# Reading a Binder Interface: Terminase Small Subunit

Target, the terminase small subunit from Kojivirus: MNNDRRITARLMIELLKECSMIGEMQQASYDMLTEALESMRVTEYYQHKRQLKYAGKNESTDTQIRICEVALPALEKAQKALEQDDFDKVVTLLQKAVDADGAKPTKRKVRK

Starting binder, a 75-residue minibinder: SLEIIEKILKKMPPEEAETMRAIKNLIFNFRELSGISPKKIVRIINILIEVVEENPEDYSPEVLEFYLELKKEFQ

The two are predicted to dock like this:
Amino acid sequence: MNNDRRITARLMIELLKECSMIGEMQQASYDMLTEALESMRVTEYYQHKRQLKYAGKNESTDTQIRICEVALPALEKAQKALEQDDFDKVVTLLQKAVDADGAKPTKRKVRK
Amino acid sequence: SLEIIEKILKKMPPEEAETMRAIKNLIFNFRELSGISPKKIVRIINILIEVVEENPEDYSPEVLEFYLELKKEFQ
């Protein structure tokens, strides 16, 4: 089941916005968000994509794999942006992952 | 209460419950570390509720119940 990758990414976006509005991020909050972002990338997208590849081939699993393939590079760039304290870029890149994950497949999407 | 939240989590598939429990822990930890006001936490939870309500086919019905109960912890 799609275990809320969109919700997790959205939560990260909102927490980062609050840190940006405060104009100061406590080191412990920064470390927590850094670990959460890495865990989301690895667990919610990378490992999920691997599980989908073994779950069986159909349009739904193929679509979900493509969503992960769009989101993973964005999340990797978001981790680098967070290391550089570029919070606006992190929010933008997380939003890109959320947007890819929120897209619904169209019926008869192609092929065949 | 946290007891009610845990009861709701046990009604979900285990993988979904694990994700929701991690979200709960992240929210509580962030509040403790950042000092963010309860009103801002409620606003964030309401945003997550909107995600669930806009994509109801993606979540167990208990997920909405979970976020509504979680919100009570900050009101």

The small subunit belongs to the machinery that viruses of this kind use to package DNA. Structures and outcomes alike are computed, not measured: models build each interface, and the effect on binding is predicted from it.

The site lies mostly on target helices. Ile7, Leu11, Leu15, Met32, Leu33 and Ala36 offer greasy surface, Glu14 and Glu18 add negative charge, and Asp4 and Arg6 sit near one end. Met1, Glu24, Met25 and Gln26 are in loops.

In the starting binder, helix 2 supplies Ile23, Leu26, Ile27, Phe30 and Leu33 to the greasy surface. Helix 3 adds Ile44, Ile47 and Leu48, while its Lys40 and Arg43 form salt bridges with the target's acids. Binder Glu16 lies close to target Asp4, a like charge. This design is the first incumbent.

## Candidate 1

Q: Does the Leu48Asn variant show enhanced affinity over the incumbent?

A: Yes, predicted affinity is plainly enhanced, and the substitution is carried forward. On helix 3, Leu48 touches target Ile7, Arg10 and Leu11. Asn48 keeps only Ile7, but its side chain hydrogen-bonds to that residue's backbone. The pose also shifts: binder Glu16 leaves Asp4 and forms a salt bridge with target Arg5. Trading a like charge for an opposite one may be part of the gain.

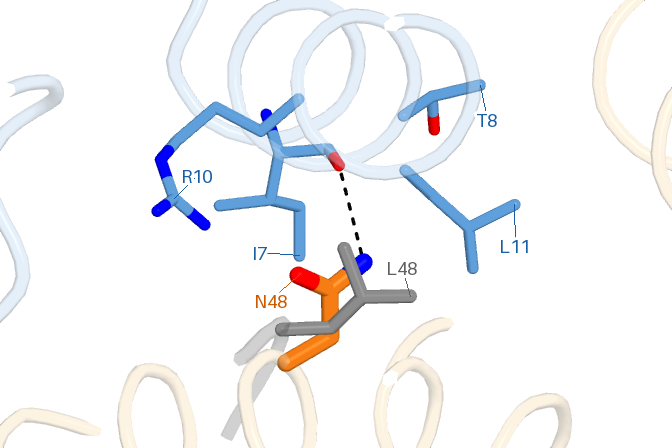
Leu48Asn, with the old side chain gray, the new one orange and target Ile7, Thr8, Arg10 and Leu11 blue. Dashes in these pictures mark polar contacts in a single prediction; the description keeps to bonds found in a majority of the models.

## Candidate 2

Q: Does Asn29Leu disrupt the binder's association with the target?

A: Yes, association is predicted to be badly disrupted, so the incumbent stays. Asn29, on helix 2, rests against target Met32. With Leu29 the model finds no interface it can trust, so there are no new contacts to read. The old contact doesn't explain the failure, since leucine could also sit against a methionine.

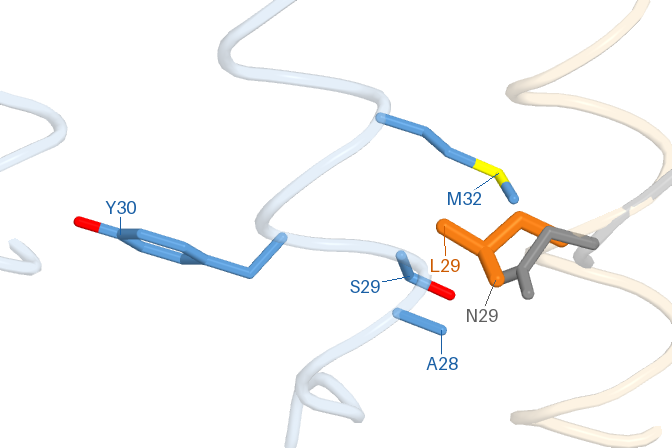
Asn29Leu, laid onto the earlier design's pose, with target Ala28, Ser29, Tyr30 and Met32.

## Candidate 3

Q: Tell me what Ile23Asn does to affinity for the target.

A: It lowers it, by a large margin in the prediction, and the incumbent is kept. Ile23, on helix 2, touches target Thr8 and Met12. Asn23 hydrogen-bonds to Thr8 and touches Leu11, but the pose shifts. Binder Glu16 loses its salt bridge with Arg5 and returns to Asp4, a likely cost because like charges repel.

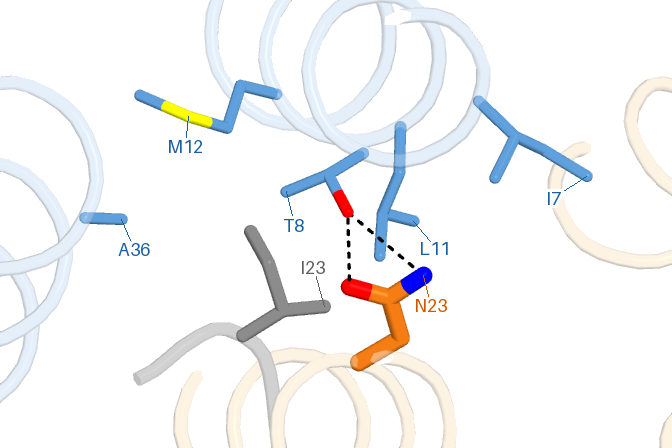
Ile23Asn, with target Ile7, Thr8, Leu11, Met12 and Ala36.

## Candidate 4

Q: Does the variant with Leu33Gln, Ile45Val, Asp58Asn and Tyr67Lys show enhanced affinity over the incumbent?

A: No, predicted affinity is severely diminished, and none of the four is adopted. In the incumbent, Leu33 on helix 2 meets target Gln26, and Asp58 in a loop hydrogen-bonds to Asn3 through its backbone. Tyr67 on helix 4 hydrogen-bonds to Thr8 and touches Leu11, while Ile45 has no steady contact. The variant yields no dependable pose. Lost polar and greasy contacts may contribute, but no single substitution can be blamed.

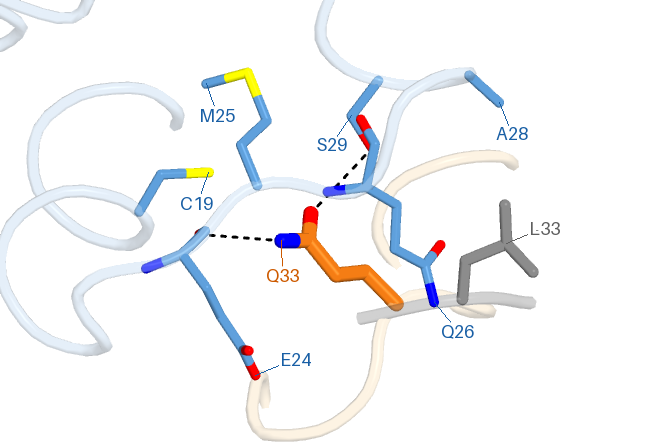
Leu33Gln, with target Cys19, Glu24, Met25, Gln26, Ala28 and Ser29.

## Candidate 5

Q: Does Tyr59Phe disrupt the binder's association with the target?

A: Yes, the model predicts severe disruption, and Tyr59 remains. This loop residue lies against target Asn3 and Ile7. Phenylalanine keeps the aromatic ring and loses only the hydroxyl, yet no reliable interface results. The hydroxyl probably matters, although the incumbent's contacts show no hydrogen bond from it.

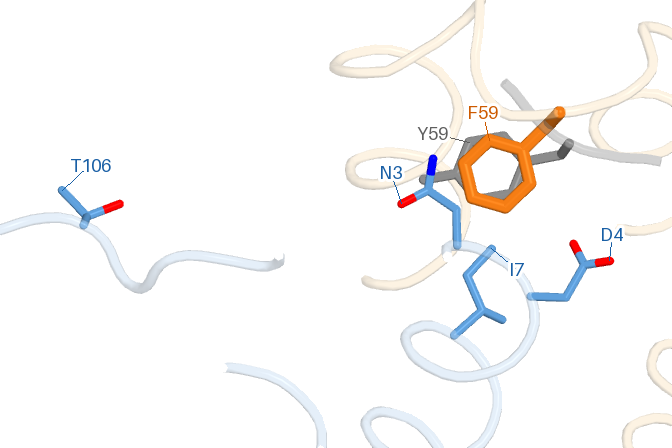
Tyr59Phe, with target Asn3, Asp4, Ile7 and Thr106.

## Candidate 6

Q: Tell me what Glu15Trp, Asn29Met, Phe30Leu and Tyr67Ile together do to affinity for the target.

A: They lower it drastically, according to the prediction, and the incumbent holds. On helix 2, Glu15 touches target Thr43, hydrogen-bonds to it through its backbone and forms a salt bridge with Arg50. Asn29 meets Met32, and Phe30 covers Leu15 and Cys19. On helix 4, Tyr67 bonds to Thr8 and touches Leu11. The new contacts can't be read with confidence. Tryptophan has no charge to offer Arg50, one plausible loss among four changes that aren't separated.

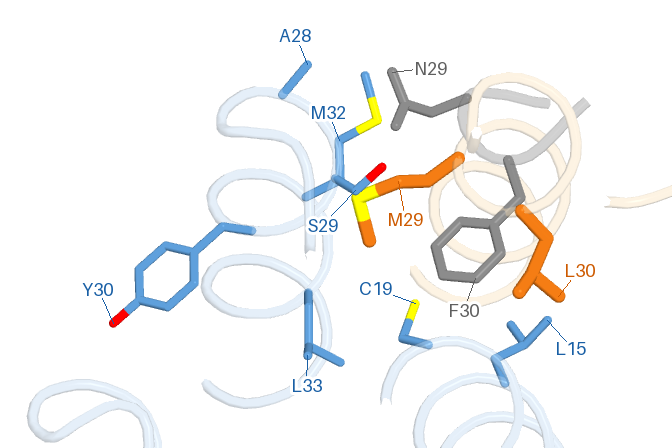
Asn29Met and Phe30Leu, laid onto the earlier design's pose, with target Leu15, Cys19, Ala28, Ser29, Tyr30, Met32 and Leu33.

## Candidate 7

Q: Does the variant with Asn25Ala, Ile36Met, Glu50Asp and Glu54Leu show enhanced affinity over the incumbent?

A: No, it is predicted to be far weaker, so nothing changes in the incumbent. Helix 2's residue 25 touches target Met32 before and after. In a loop, Ile36 meets Glu18 and Ile22, whereas Met36 meets Leu15 and Glu18. Positions 50 and 54, on helix 3, have no steady contact either way. The pose shifts, however, and binder Glu16 gives up Arg5 for the like-charged Asp4. That may cost affinity, but the responsible substitution is unknown.

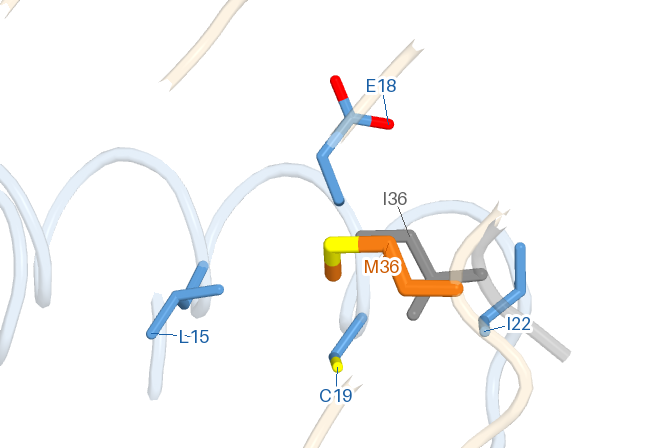
Ile36Met, with target Leu15, Glu18, Cys19 and Ile22.

## Candidate 8

Q: Does combining Glu15Leu, Ser34Val, Ile44Ala and Glu50Lys disrupt the binder's association with the target?

A: Yes, the predicted disruption is large, and the incumbent stands. Glu15 pairs with target Arg50 and contacts Thr43. Ser34, also on helix 2, only grazes Ile22. On helix 3, Ile44 meets Leu11 and Glu14, while Glu50 touches nothing steadily. No trustworthy pose emerges. Leucine cannot form Glu15's salt bridge, which may hurt, but the four effects remain tangled.

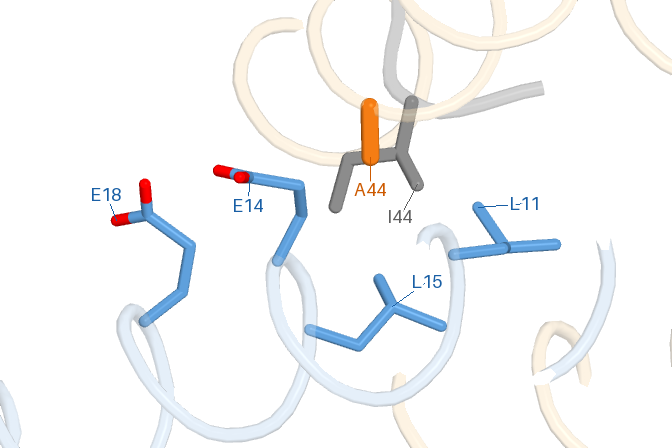
Ile44Ala, with target Leu11, Glu14, Leu15 and Glu18.

## Candidate 9

Q: Tell me what Ala22Leu, Ile45Gly, Val51Ile and Tyr67Arg together do to affinity for the target.

A: They lower it, and the predicted drop is large; the incumbent is unchanged. Ala22 on helix 2 nestles against target Glu35 and Ala36. On helix 3, Ile45 has no steady contact and Val51 only brushes Ile7. Tyr67 on helix 4 bonds to Thr8 and touches Leu11. The variant's pose is too uncertain to interpret. Larger leucine may crowd the space at Ala22, though the combination doesn't test this.

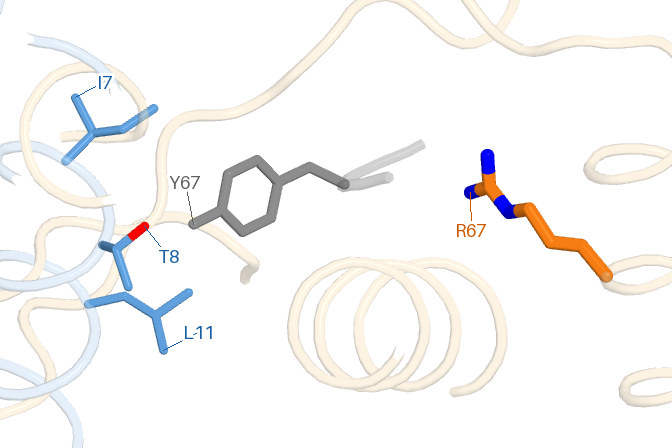
Tyr67Arg, laid onto the earlier design's pose, with target Ile7, Thr8 and Leu11.

## Candidate 10

Q: Does the variant with Thr19Met, Ile23Asn, Ser34Asn and Asn48Leu show enhanced affinity over the incumbent?

A: Yes, predicted affinity is plainly enhanced, and all four substitutions are carried forward. On helix 2, Thr19 gives up hydrogen bonds to target Ser39 and contact with Met40; Met19 instead touches Asp4. Asn23 replaces contact with Met12 by a hydrogen bond to Thr8 and contact with Leu11. Ser34 barely meets Ile22, but Asn34 hydrogen-bonds to Ser29 and to the backbone of Gln26. On helix 3, Leu48 gives up Asn48's bond to the Ile7 backbone and regains Arg10 and Leu11.

The pose shifts too, and binder Phe30 gains Met25 and Leu33. New polar bonds alongside wider greasy contact may explain the gain, but the share owed to each substitution is unknown. Ile23Asn fails alone in the earlier incumbent, so its value appears to depend on its surroundings.

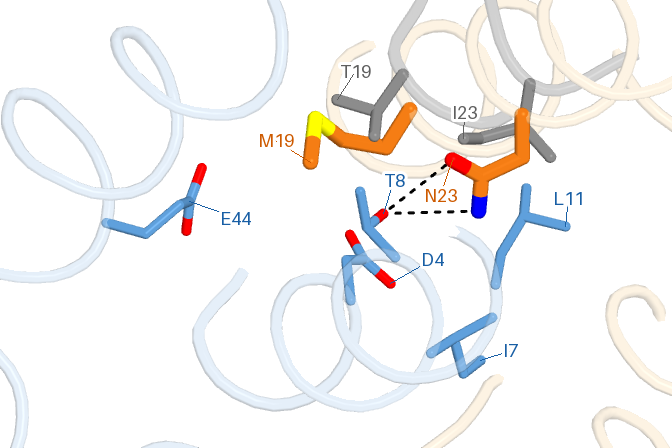
Thr19Met and Ile23Asn, with the old binder laid onto the new pose and target Asp4, Ile7, Thr8, Leu11 and Glu44.

## Candidate 11

Q: Does Met19Leu disrupt the binder's association with the target?

A: Yes, association is predicted to be plainly weaker, and Met19 is retained. Both side chains, on helix 2, touch target Asp4, and Leu19 also reaches Arg5. Since nothing is lost, the contacts don't explain the decline.

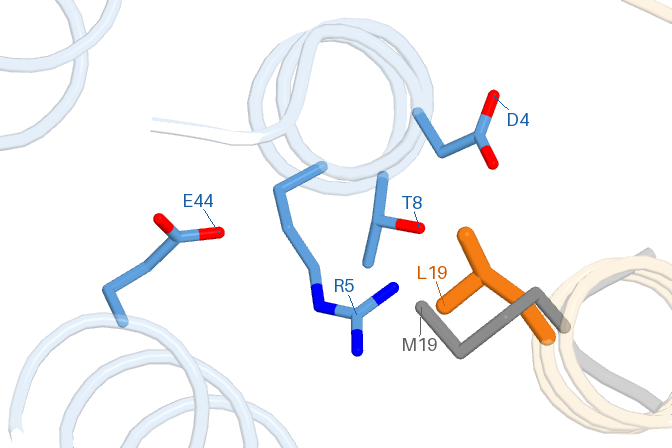
Met19Leu, with target Asp4, Arg5, Thr8 and Glu44.

## Candidate 12

Q: Tell me what Glu15Asp, Leu26Phe, Asn34Ile and Lys40Tyr together do to affinity for the target.

A: They lower it greatly, by prediction, and the incumbent is kept. On helix 2, Glu15 touches target Met1, Leu26 meets Leu11 and Met32, and Asn34 bonds to Ser29 and the Gln26 backbone. On helix 3, Lys40 forms a salt bridge with Glu18. No new contact can be trusted. Tyrosine lacks lysine's positive charge, a likely loss beside Glu18, but the other changes may matter as much.

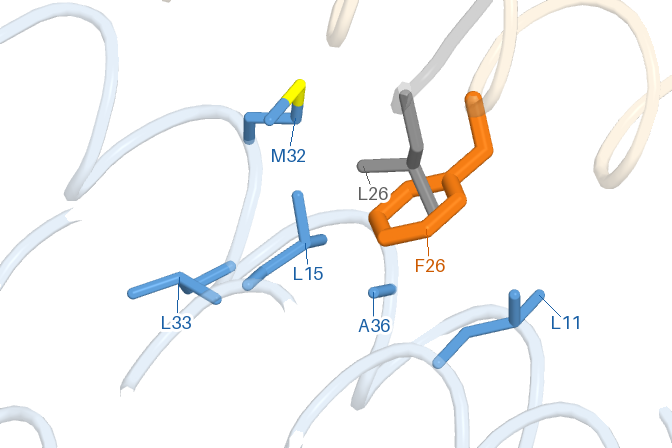
Leu26Phe, with target Leu11, Leu15, Met32, Leu33 and Ala36.

## Candidate 13

Q: Does the Glu16Asp variant show enhanced affinity over the incumbent?

A: No, predicted affinity is plainly diminished, and Glu16 remains. On helix 2, Glu16 sits near the like-charged target Asp4. Asp16 stays near it while gaining a hydrogen bond to Asn2. Elsewhere, binder Val51 gains Arg6, and the backbones of Asp58 and Ser60 gain bonds to Asn3 and Asn2. These additions don't account for the poorer result.

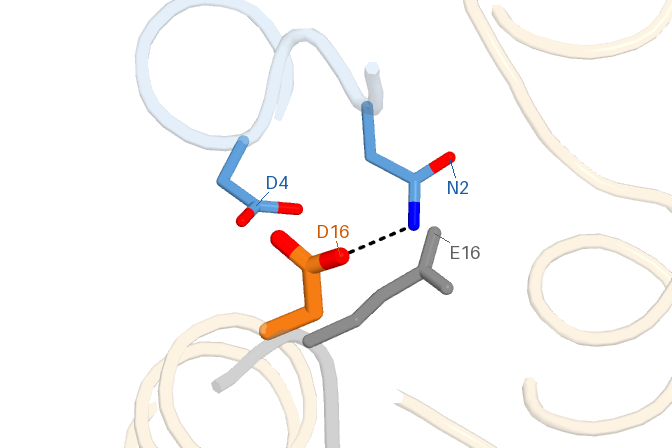
Glu16Asp, with target Asn2 and Asp4.

## Candidate 14

Q: Does Asn29Tyr disrupt the binder's association with the target?

A: Yes, a large disruption is predicted, so Asn29 stays. On helix 2, Asn29 now hydrogen-bonds to target Ser29 and touches Met32. Tyr29 loses that bond, touching Ala28 and Met32 instead. The much larger side chain probably suits this spot poorly.

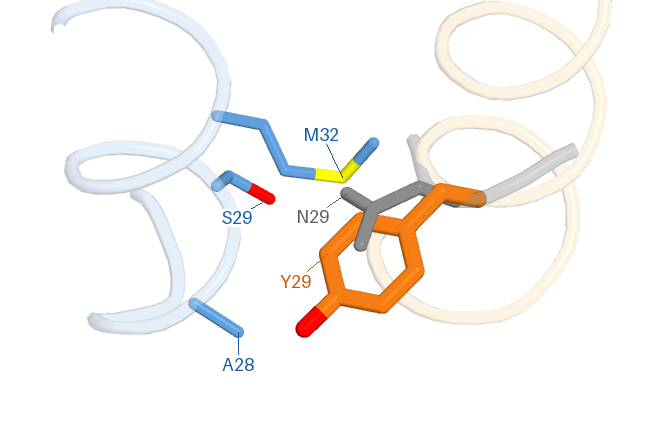
Asn29Tyr, with target Ala28, Ser29 and Met32.

## Candidate 15

Q: Tell me what Asn46Ser does to affinity for the target.

A: It leaves it about unchanged in the prediction, and the incumbent keeps Asn46. Neither side chain, on helix 3, has steady target contact. Binder Arg43 loses its salt bridge with Glu18, but Lys40 can still answer that charge, which may cushion the effect.

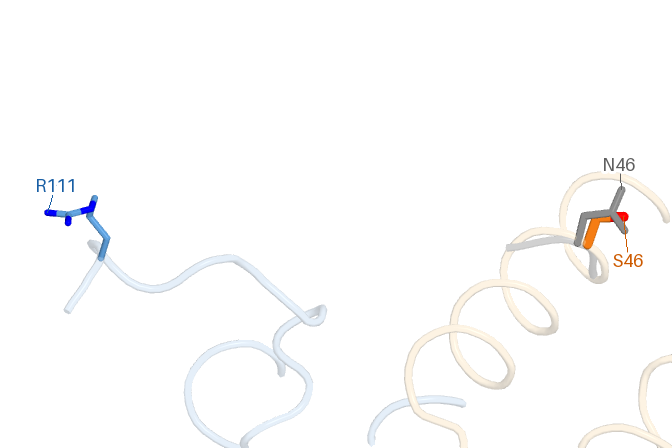
Asn46Ser, with target Arg111.

## Candidate 16

Q: Does the Glu15Gln variant show enhanced affinity over the incumbent?

A: No, it is predicted to be far weaker, and Glu15 is retained. Glu15, on helix 2, touches target Met1; Gln15 has no steady contact. The swap removes a negative charge at nearly constant size, so the charge itself may matter, though the lone contact doesn't show how.

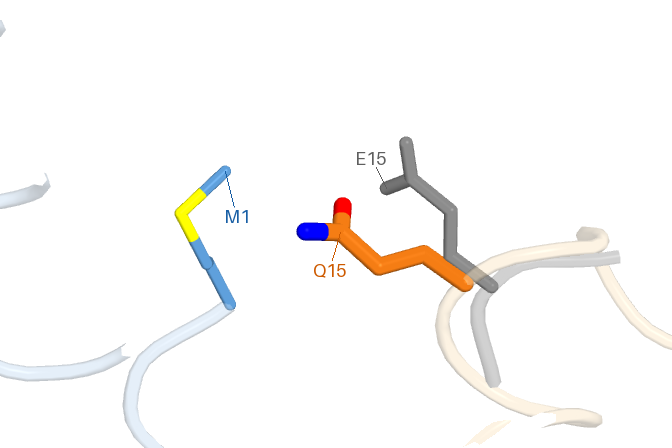
Glu15Gln, with target Met1.

## Candidate 17

Q: Does combining Asn23Leu, Phe30Leu, Glu50Arg and Asn55Val disrupt the binder's association with the target?

A: Yes, the model predicts a large disruption, and the incumbent remains. On helix 2, Asn23 bonds to target Thr8 and touches Leu11, while Phe30 spans Leu15, Cys19, Met25, Ser29 and Leu33. Glu50 on helix 3 has no steady contact, and Asn55 in a loop only skims Arg6. The new pose is unreliable. Leucine is smaller than phenylalanine and would probably cover less of the greasy surface, but this set doesn't isolate that effect.

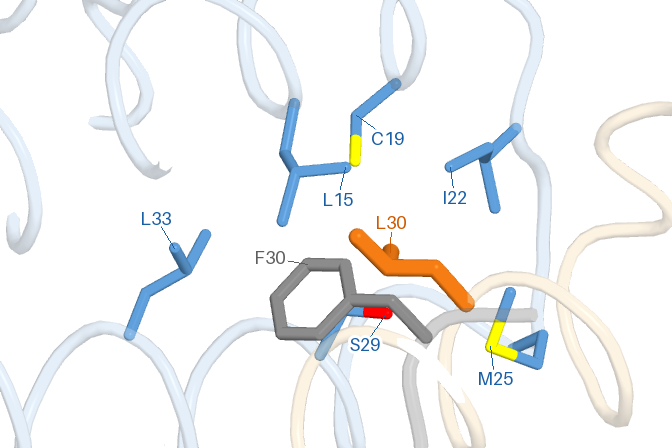
Phe30Leu, with target Leu15, Cys19, Ile22, Met25, Ser29 and Leu33.

## Candidate 18

Q: Tell me what Ile27Val, Leu33Phe, Ile47Val and Leu48Asn together do to affinity for the target.

A: They lower it plainly, by prediction, and none is adopted. On helix 2, Val27 still touches target Leu11, and Phe33 keeps Gln26 while adding Ala28. On helix 3, Val47 loses Arg10 and just reaches Glu14, whereas Asn48 keeps Ile7 but loses Arg10 and Leu11. Binder Ile44 gains Leu15. Reduced contact along helix 3 may outweigh the additions. Leu48Asn helps in the starting design, so its effect seems to depend on context.

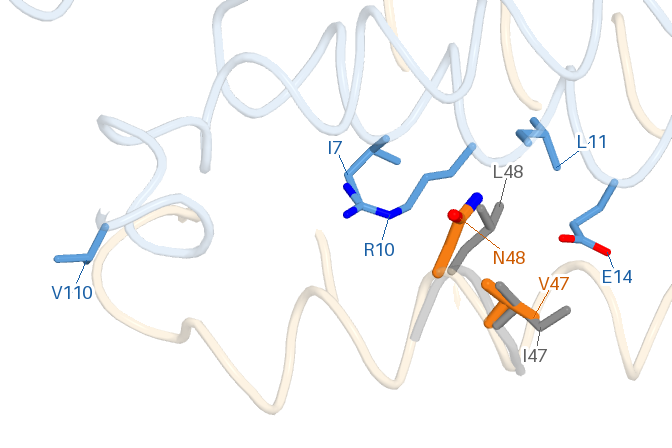
Leu48Asn and Ile47Val, with target Ile7, Arg10, Leu11, Glu14 and Val110.

## Candidate 19

Q: Does the Ile27Trp variant show enhanced affinity over the incumbent?

A: No, predicted affinity is severely diminished, and Ile27 stays. On helix 2, Ile27 rests against target Leu11. With Trp27 the model gives no dependable interface. Tryptophan is much bulkier, so crowding is a reasonable guess.

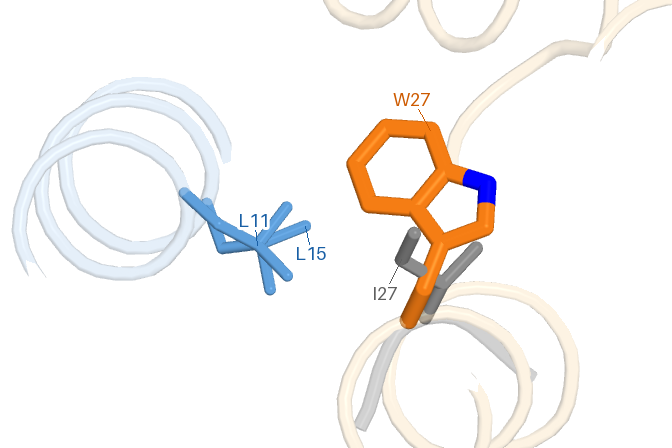
Ile27Trp, with target Leu11 and Leu15.

## The overall best

Candidate 10 is the overall best, predicted to bind far more strongly than the starting design. It differs from the start by Thr19Met, Ile23Asn and Ser34Asn, with Leu48 restored.

Final binder: SLEIIEKILKKMPPEEAEMMRANKNLIFNFRELNGISPKKIVRIINILIEVVEENPEDYSPEVLEFYLELKKEFQ

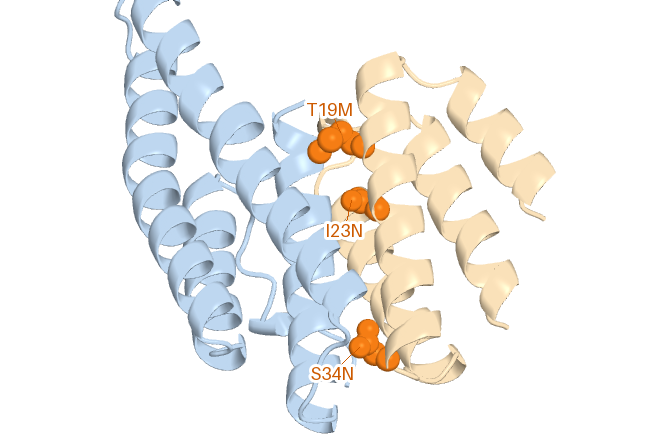
The whole final complex, with the target pale blue, the binder pale orange and the side chains that differ from the start shown as orange spheres.

## What this target wants from a binder

The predictions favor a greasy core with polar residues around it. On helix 2, Leu26, Ile27 and Phe30 cover target Leu11, Leu15, Met32 and Leu33. Ile27 tolerates tryptophan poorly. Keeping Phe30 aromatic is sensible, though its leucine variants are tested only in combinations. On helix 3, Ile47 and Leu48 extend the greasy contact; asparagine at 48 helps in one setting and belongs to a losing set in another.

Polar positions need a closer match. Asn29 is best left alone, as leucine and tyrosine both fare far worse there. Asn23 and Asn34 offer hydrogen bonds to the target in the best design, but Asn23 needs the right surroundings. Tyr59 should keep its hydroxyl. Met19 is favored over leucine for reasons the contacts don't reveal.

Charge matters as well. Lys40 and Arg43 suit target Glu18, although losing Arg43's salt bridge alongside Asn46Ser costs little. Glu15 should stay glutamate, since even glutamine is predicted to be much worse. Glu16 is preferred to aspartate despite its closeness to target Asp4.

What to avoid, then, is bulk at Asn29 and Ile27, loss of charge at Glu15, and the assumption that a substitution keeps its value when its neighbors change.